# Designing a nanobody against a Marfavirus chaperone for tail fiber formation

Target, the Marfavirus chaperone for tail fiber formation: MSQDIINALKVRVFDLSEVVQASQDRIKELEAVLGELVQILPVKAKEDGSYELAAIVEAAKSVVLAGDAEDEAEAEAEVEG

Starting nanobody, numbered sequentially along its chain: EVQLLESGGGLVQPGGSLRLSCAASGRTDGILAMAWFRQAPGKERELVSEISSRGTTTYADSVKGRFTISRDNSKNTLYLQMNSLKPEDTAVYYCNAILSELNQLRTYWGQGTLVTVSS

A model of the two together, with the target as the first chain:
Amino acid sequence: MSQDIINALKVRVFDLSEVVQASQDRIKELEAVLGELVQILPVKAKEDGSYELAAIVEAAKSVVLAGDAEDEAEAEAEVEG
Amino acid sequence: EVQLLESGGGLVQPGGSLRLSCAASGRTDGILAMAWFRQAPGKERELVSEISSRGTTTYADSVKGRFTISRDNSKNTLYLQMNSLKPEDTAVYYCNAILSELNQLRTYWGQGTLVTVSS
């Protein structure tokens, strides 16, 4: 009985480890998109060089709402309107 | 964490060409995207060109057709080929990299290299 439980737990740990790896791979894909966006949009980094995800959304909103061109034009980030 | 070192700036006549390099060292395996920015005196820093980890590229309208970004992964080096240079291209050019560190996005900047386009 205890050996059967140990073996079942080993299988479960292996399965969970694969889920974690797949989740980490998906996070990397999402971060690649976000990394592109923070270079294109006027997103401000924190003092330590990291980004708040909400700041990316706020930068995108500011580009859309600045349609009368009071801000300097952002290449690639311009929205037709 | 990475260190970025730019080179290749200088004085060039209008219509001339320069090739900028940015050597990346340190933990380069987490680089998500790299870009060139520039800052002219009295102006805000602006994106010139970006290249993603997948190799897709973006260019500012003012440089499209004249500048080409590329990356040599074997040397961890970002390049900017600048052709048909104009006086308005005069600026300090900065290499920028976005990294994934501990599941956070972090930005890193080089020291900059000066490009002066003047006769």

All structures and outcomes here come from computation, and none has been measured experimentally.

## The binder's loops and the target helix

Problem: How does the starting binder respond to Leu32 to Glu and Met34 to Thr in CDR1?

Solution: It ranks far worse, so the start remains the current lead. Binder Leu32 rests against target Glu31 and Ala32, while Met34 only grazes target Gln39. The variant has no reliable placement, perhaps because the new glutamate repels target Glu31.

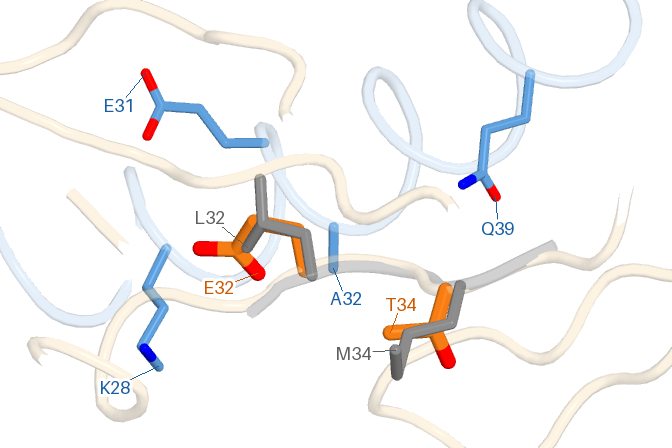
Leu32 to Glu and Met34 to Thr near target Glu31, Ala32 and Gln39, with old side chains gray, new ones orange and target residues blue. The close-ups each come from a single predicted structure, whose polar contacts are dashed; some don't hold up in repeat predictions, and the text doesn't count them.

Problem: What follows from binder Glu50 to Lys in CDR2 and Ile98 to Leu in CDR3?

Solution: Computed binding goes down sharply, and the pair is dropped. Binder Glu50 lies near the like-charged target Glu36, and Ile98 fits against target Gly35, Val38, Gln39 and Tyr51. Lysine could in principle pair with that glutamate, yet no dependable pose emerges. Leucine's different branching may spoil the fit.

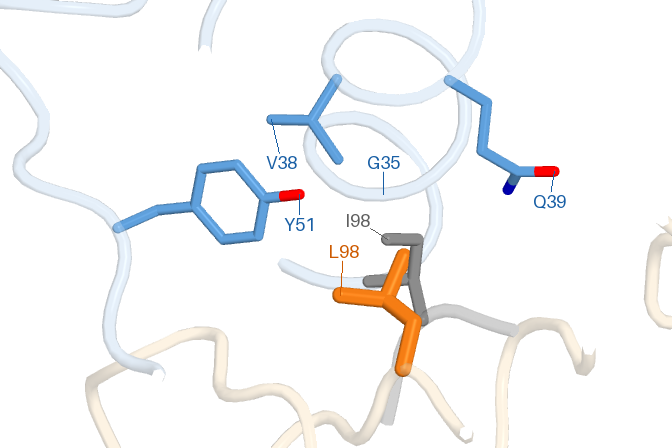
Ile98 to Leu beside target Gly35, Val38, Gln39 and Tyr51.

Problem: What about binder Thr58 to Phe in CDR2 with Ala97 to Pro in CDR3?

Solution: The design ranks far lower and is set aside. The original residues only brush target Ile40 and Gln39, respectively, so their contacts hardly explain why the complex becomes uncertain. Proline might distort the base of CDR3.

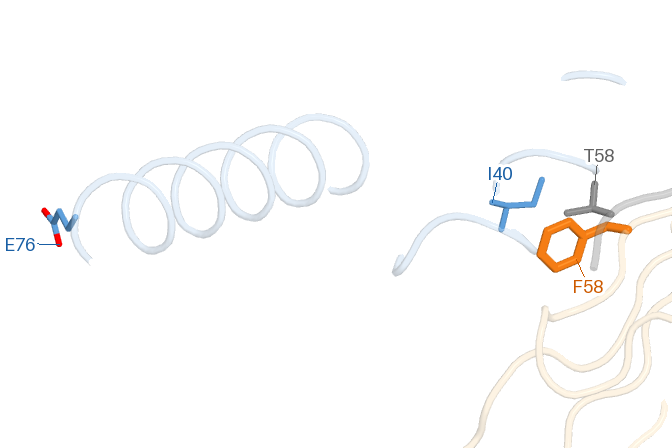
Thr58 to Phe with target Ile40 and Glu76.

Problem: How do binder Thr56 to Arg in CDR2 and Ile98 to Tyr fare?

Solution: They are predicted to be strongly deleterious and are not kept. Binder Thr56 hydrogen-bonds to target Glu36 in the lead, but the variant cannot be placed with confidence. A tyrosine ring may be too bulky where isoleucine meets the helix.

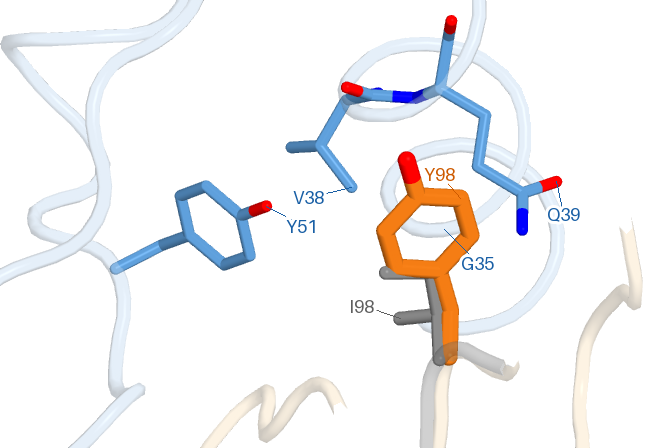
Ile98 to Tyr, laid onto the earlier pose, with target Gly35, Val38, Gln39 and Tyr51.

Problem: What happens with binder Leu32 to Arg and, in CDR3, Leu102 to Ser?

Solution: The design ranks better and becomes the current lead. Arginine gives up leucine's contact with target Ala32, but reaches target Lys28 and forms a salt bridge with target Glu31. Binder Ala33 also settles against target Gly35, while Glu50 leaves target Gln39. Position 102 has no lasting contact either way, so the charge pairing is the likelier, though unproven, explanation.

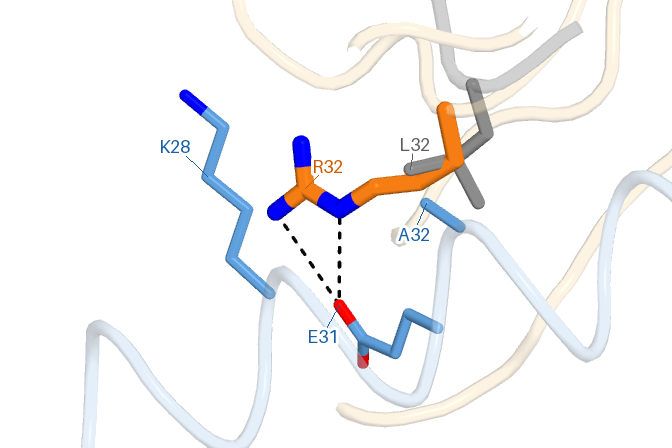
Leu32 to Arg beside target Lys28, Glu31 and Ala32.

## CDR3 between the target's helix and loop

Problem: What is the effect of binder Ile98 to Arg with Arg106 to Leu, both in CDR3?

Solution: Computed binding goes down steeply, leaving the lead unchanged. Binder Arg106 makes a salt bridge with target Asp48, hydrogen-bonds to its backbone and lies along target Gly49 and Ser50. Leucine cannot supply those polar side-chain bonds, and arginine at 98 brings charge to a largely nonpolar patch. Either could explain the lack of a credible pose.

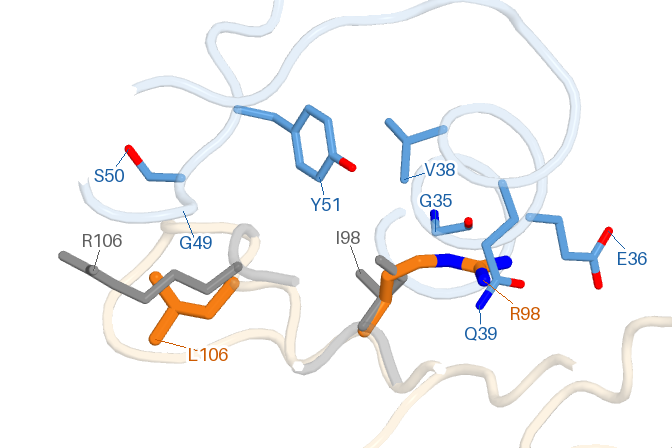
Ile98 to Arg and Arg106 to Leu, laid onto the earlier pose, with target Val38, Gln39, Gly49 and Ser50.

Problem: Where does binder Glu50 to Gly with Leu105 to Phe in CDR3 rank?

Solution: It ranks far lower and is discarded, with no settled binding position. In the lead, binder Glu50 touches target Glu36, while Leu105 nestles against target Glu31 and Leu34 and makes a backbone hydrogen bond with target Tyr51. A rigid ring might disturb that close fit, but this pair cannot separate the causes.

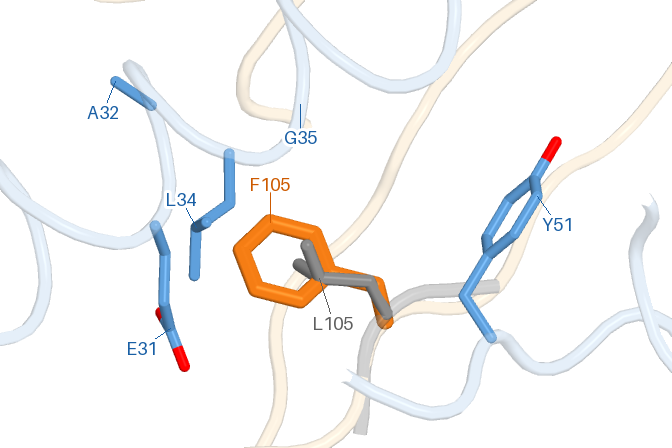
Leu105 to Phe, laid onto the earlier pose, with target Glu31, Leu34 and Tyr51.

Problem: What do Ser100 to Ile and Thr107 to Asp do in the binder's CDR3?

Solution: The pair is predicted to be highly deleterious and is left behind. Binder Ser100 hydrogen-bonds to target Glu31, and Thr107 lies against target Gly49 and Tyr51, bonding backbone to backbone with the glycine. Removing a hydroxyl and adding charge near the target's acidic loop may explain why no convincing complex forms.

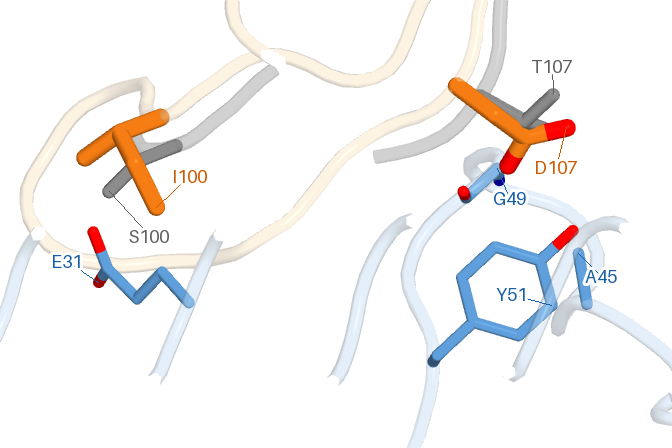
Ser100 to Ile and Thr107 to Asp, laid onto the earlier pose, with target Glu31, Gly49 and Tyr51.

## Around target Lys28, Glu31 and Gly35

Problem: How does the binder fare with Ser53 to Asp in CDR2 and Asn103 to Gly in CDR3?

Solution: Computed binding goes up, and this design becomes the current lead. Serine only skims target Ala32, whereas aspartate forms a salt bridge with target Lys28. Binder Glu50 also meets target Ile40. The charge pairing plausibly helps, though position 103, which has no regular target contact, could affect loop shape.

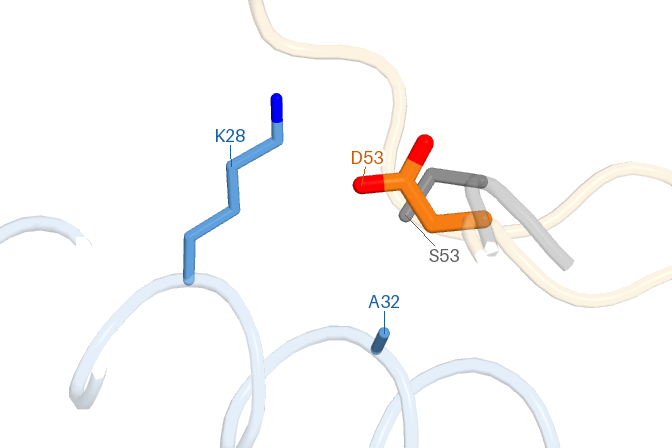
Ser53 to Asp with target Lys28 and Ala32.

Problem: What comes of Ile31 to Val and Arg32 to Leu in the binder's CDR1?

Solution: The design ranks worse and is not adopted. Leucine regains target Ala32 but forfeits the salt bridge to target Glu31, while binder position 31 has no persistent contact in either form. This suggests that arginine's bridge outweighs its nearness to the positive target Lys28.

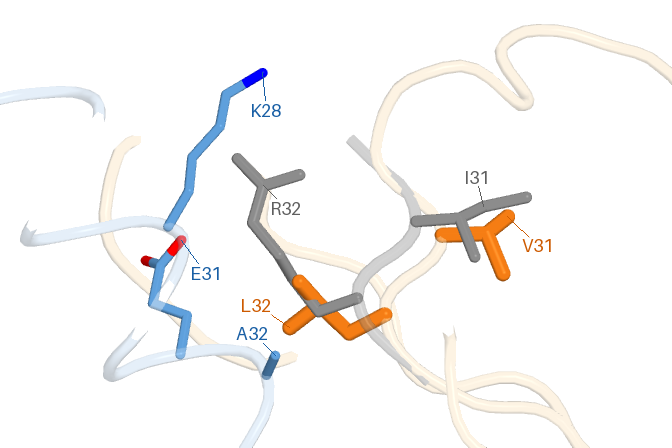
Arg32 to Leu and Ile31 to Val near target Lys28, Glu31 and Ala32.

Problem: What results from binder Ala33 to Ser in CDR1 and Gln104 to Arg in CDR3?

Solution: The pair is predicted to be neutral, so the lead stays. Serine keeps the contact with target Gly35 and adds a hydrogen bond to target Gln39, and binder Thr58 meets target Ile40. Arginine, however, trades glutamine's contact with target Ser50 for proximity to the positive target Lys46. These effects may cancel.

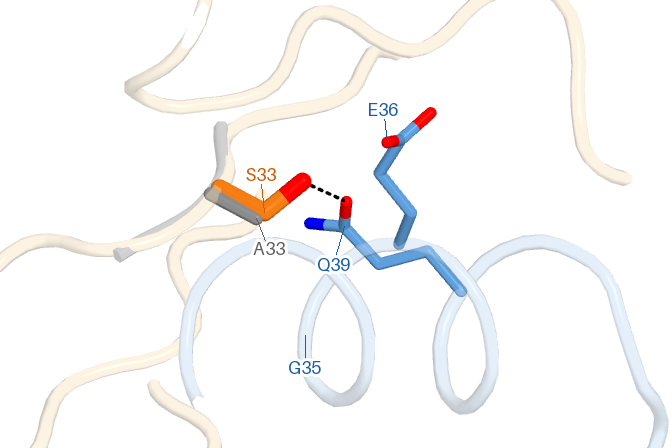
Ala33 to Ser with target Gly35, Glu36 and Gln39.

Problem: How do binder Asp53 to Gly and Ile98 to Val compare with the lead?

Solution: They rank lower and are dropped. Glycine loses the salt bridge to target Lys28. Valine, branched like isoleucine, still touches target Gly35, Val38 and Gln39, though it offers less surface. Either change could be costly.

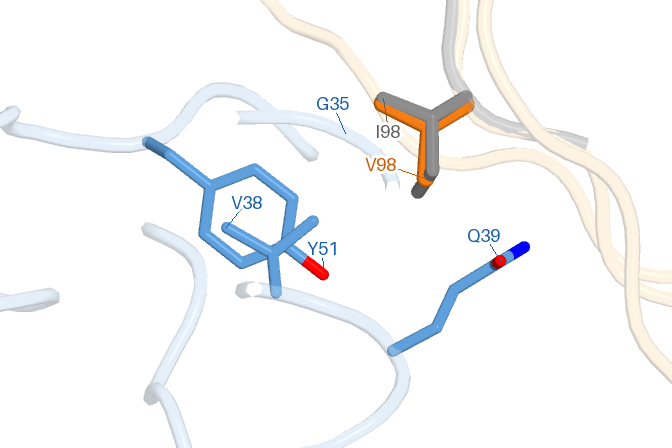
Ile98 to Val beside target Gly35, Val38 and Gln39.

Problem: What if binder Arg32 to Leu accompanies Ser52 to Asp in CDR2?

Solution: Computed binding goes down a long way, and neither substitution is kept. No trustworthy pose remains. Leucine at 32 has allowed one before, which casts suspicion on the aspartate: binder Ser52 touches target Glu36, where another acid would probably be repelled.

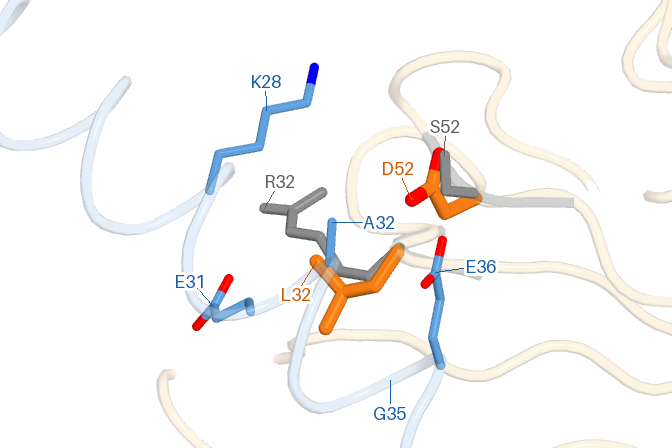
Arg32 to Leu and Ser52 to Asp, laid onto the earlier pose, with target Glu31, Ala32 and Glu36.

## Along the helix face and the adjoining loop

Problem: What is predicted for binder Thr56 to Phe with Leu105 to Ile?

Solution: The design ranks far worse and is put aside, its placement unresolved. Binder Thr56 only grazes target Glu36 in this lead, but that acid is an unlikely partner for phenylalanine. Isoleucine branches nearer the backbone than leucine, which might upset the fit against target Leu34 or the backbone bond to target Tyr51.

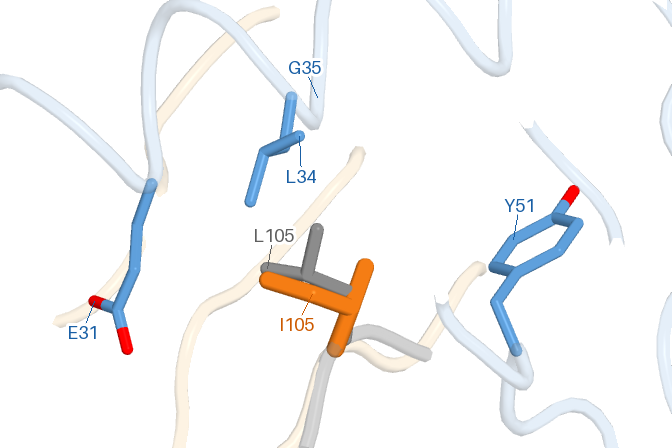
Leu105 to Ile, laid onto the earlier pose, with target Glu31, Leu34 and Tyr51.

Problem: How does binder Ser52 to Asn work alongside Asn96 to Arg in CDR3?

Solution: The combination is predicted to be strongly deleterious and goes no further. Binder position 52 shifts from target Glu36 to Ala32, and position 96 moves its hydrogen bond from target Gln39 to Tyr51. Binder Glu50 swaps target Ile40 for Gln39 and Arg54 gains target Glu29, but binder Ala35 and Thr107 lose their packing against target Gln39 and Gly49. The longer side chains seem to unseat the binder.

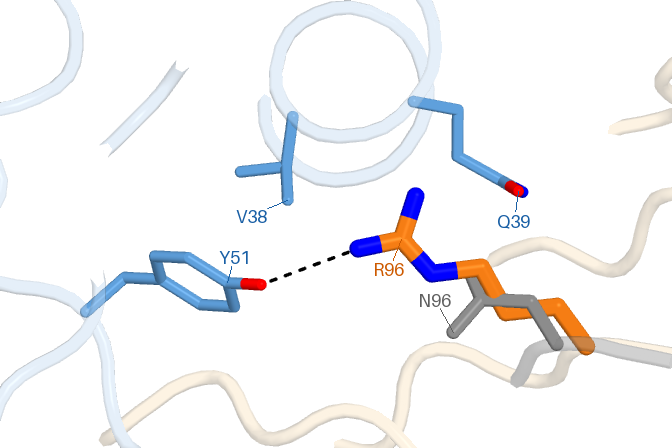
Asn96 to Arg with target Val38, Gln39 and Tyr51.

Problem: What do binder Met34 to Arg and Ile98 to Lys bring?

Solution: They rank far lower, and the lead holds. No well-defined complex is predicted. Lysine puts charge where isoleucine covers target Val38. Binder Met34 scarcely reaches target Gln39 and usually faces a nanobody's core, so arginine could disturb the fold.

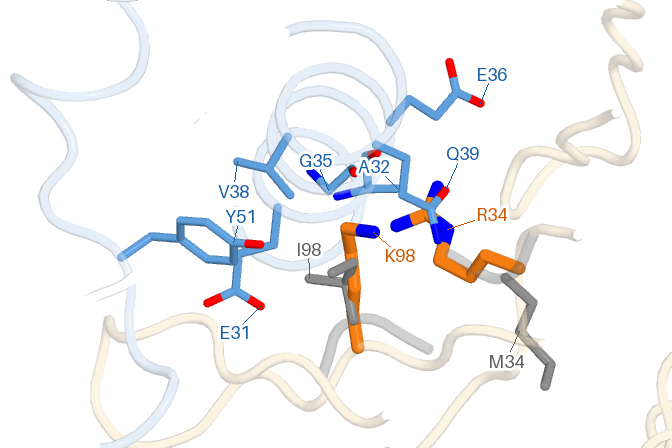
Ile98 to Lys and Met34 to Arg, laid onto the earlier pose, with target Gly35, Val38 and Gln39.

Problem: What happens when Glu50 to Gly joins Arg54 to Ile in the binder's CDR2?

Solution: The pair is predicted to be beneficial and becomes the current lead. Glycine gives up contact with target Glu36 and Ile40, but removes a negative charge beside that glutamate. Binder Thr58 now hydrogen-bonds to target Glu36 and touches Ile40. Isoleucine lies against target Glu29 and Ala32, where arginine only brushed the former. Both substitutions may contribute, and the earlier setback with Gly50 now points toward its partner, Phe105.

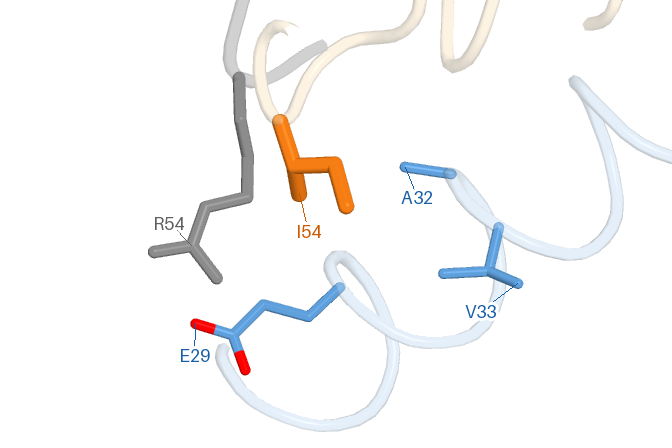
Arg54 to Ile beside target Glu29, Ala32 and Val33.

Problem: How does the binder take Arg32 to Phe with Met34 to Tyr?

Solution: Computed binding goes down markedly, and the lead is retained. Phenylalanine cannot form the salt bridge to target Glu31, and tyrosine, replacing a residue in only glancing contact with target Gln39, may crowd the binder's core. The variant finds no secure position.

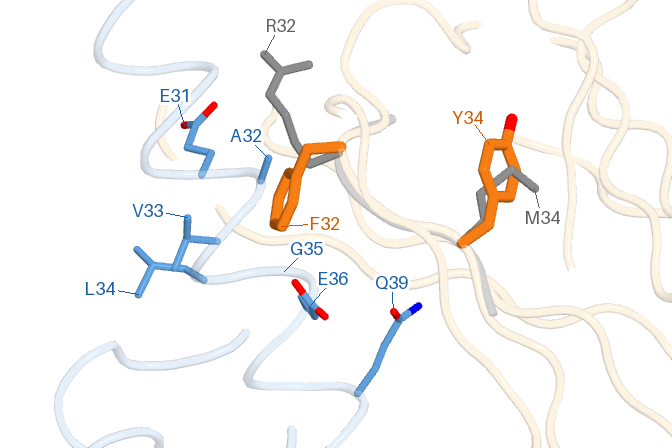
Arg32 to Phe and Met34 to Tyr, laid onto the earlier pose, with target Glu31, Ala32 and Gln39.

Problem: Where do binder Ile98 to Val and Arg106 to Gly leave the design?

Solution: It ranks far worse and is not carried forward. Valine again keeps the helix contacts. Glycine loses arginine's hydrogen bond to the backbone of target Asp48 and only skims the loop, while binder Thr107 loses both its backbone bond and its packing with target Gly49. Arg106 therefore seems to steady its neighbor.

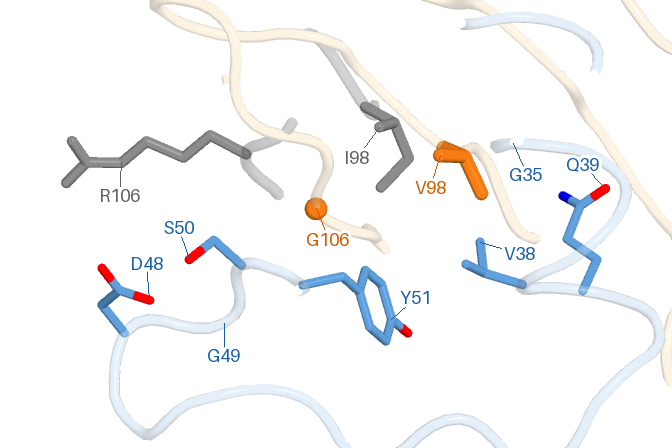
Ile98 to Val and Arg106 to Gly with target Val38, Gln39, Asp48 and Gly49.

## The whole interface

The best design carries Leu32 to Arg, Glu50 to Gly, Ser53 to Asp, Arg54 to Ile, Leu102 to Ser and Asn103 to Gly. It ranks far higher than the start, and its interface is predicted with moderate confidence.

Its sequence: EVQLLESGGGLVQPGGSLRLSCAASGRTDGIRAMAWFRQAPGKERELVSGISDIGTTTYADSVKGRFTISRDNSKNTLYLQMNSLKPEDTAVYYCNAILSESGQLRTYWGQGTLVTVSS

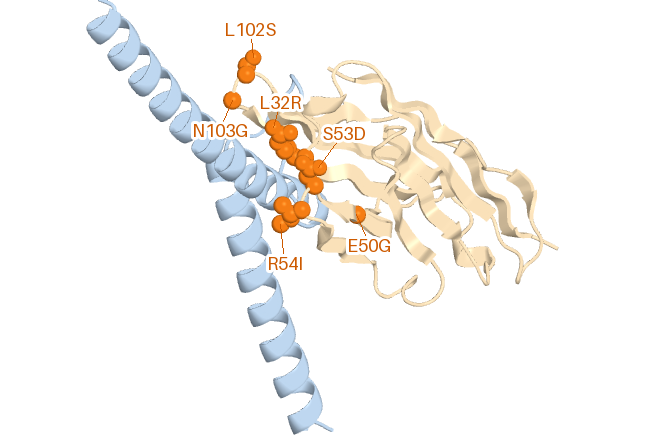
The final complex, with the target pale blue, the binder pale orange and side chains that differ from the start as orange spheres.

Because substitutions come in pairs, each position's needs are inferred. Along the target helix, the predictions favor a positive binder Arg32 and a small polar Ser100 at target Glu31, and a nonpolar Ile54 against target Glu29 and Ala32. Target Glu36 suits the hydroxyl-bearing binder Thr56 and Thr58, with small uncharged residues at 50 and 52. Binder Asp53 can pair with target Lys28, although that bridge is absent from the final model.

Further along, the predictions favor binder Ile98 against target Gly35, Val38 and Gln39, with binder Asn96 hydrogen-bonding to that glutamine. Framework Phe37 and Leu47 of the binder cover target Gln39 and Ile40. The target loop from Asp48 to Tyr51 is held through its backbone by the binder's nonpolar Leu105, long polar Arg106 and compact Thr107.

The predictions argue against placing acids beside target Glu31 or Glu36, shortening binder Arg106, or replacing binder Met34, Ile98 or Leu105, even with similar side chains.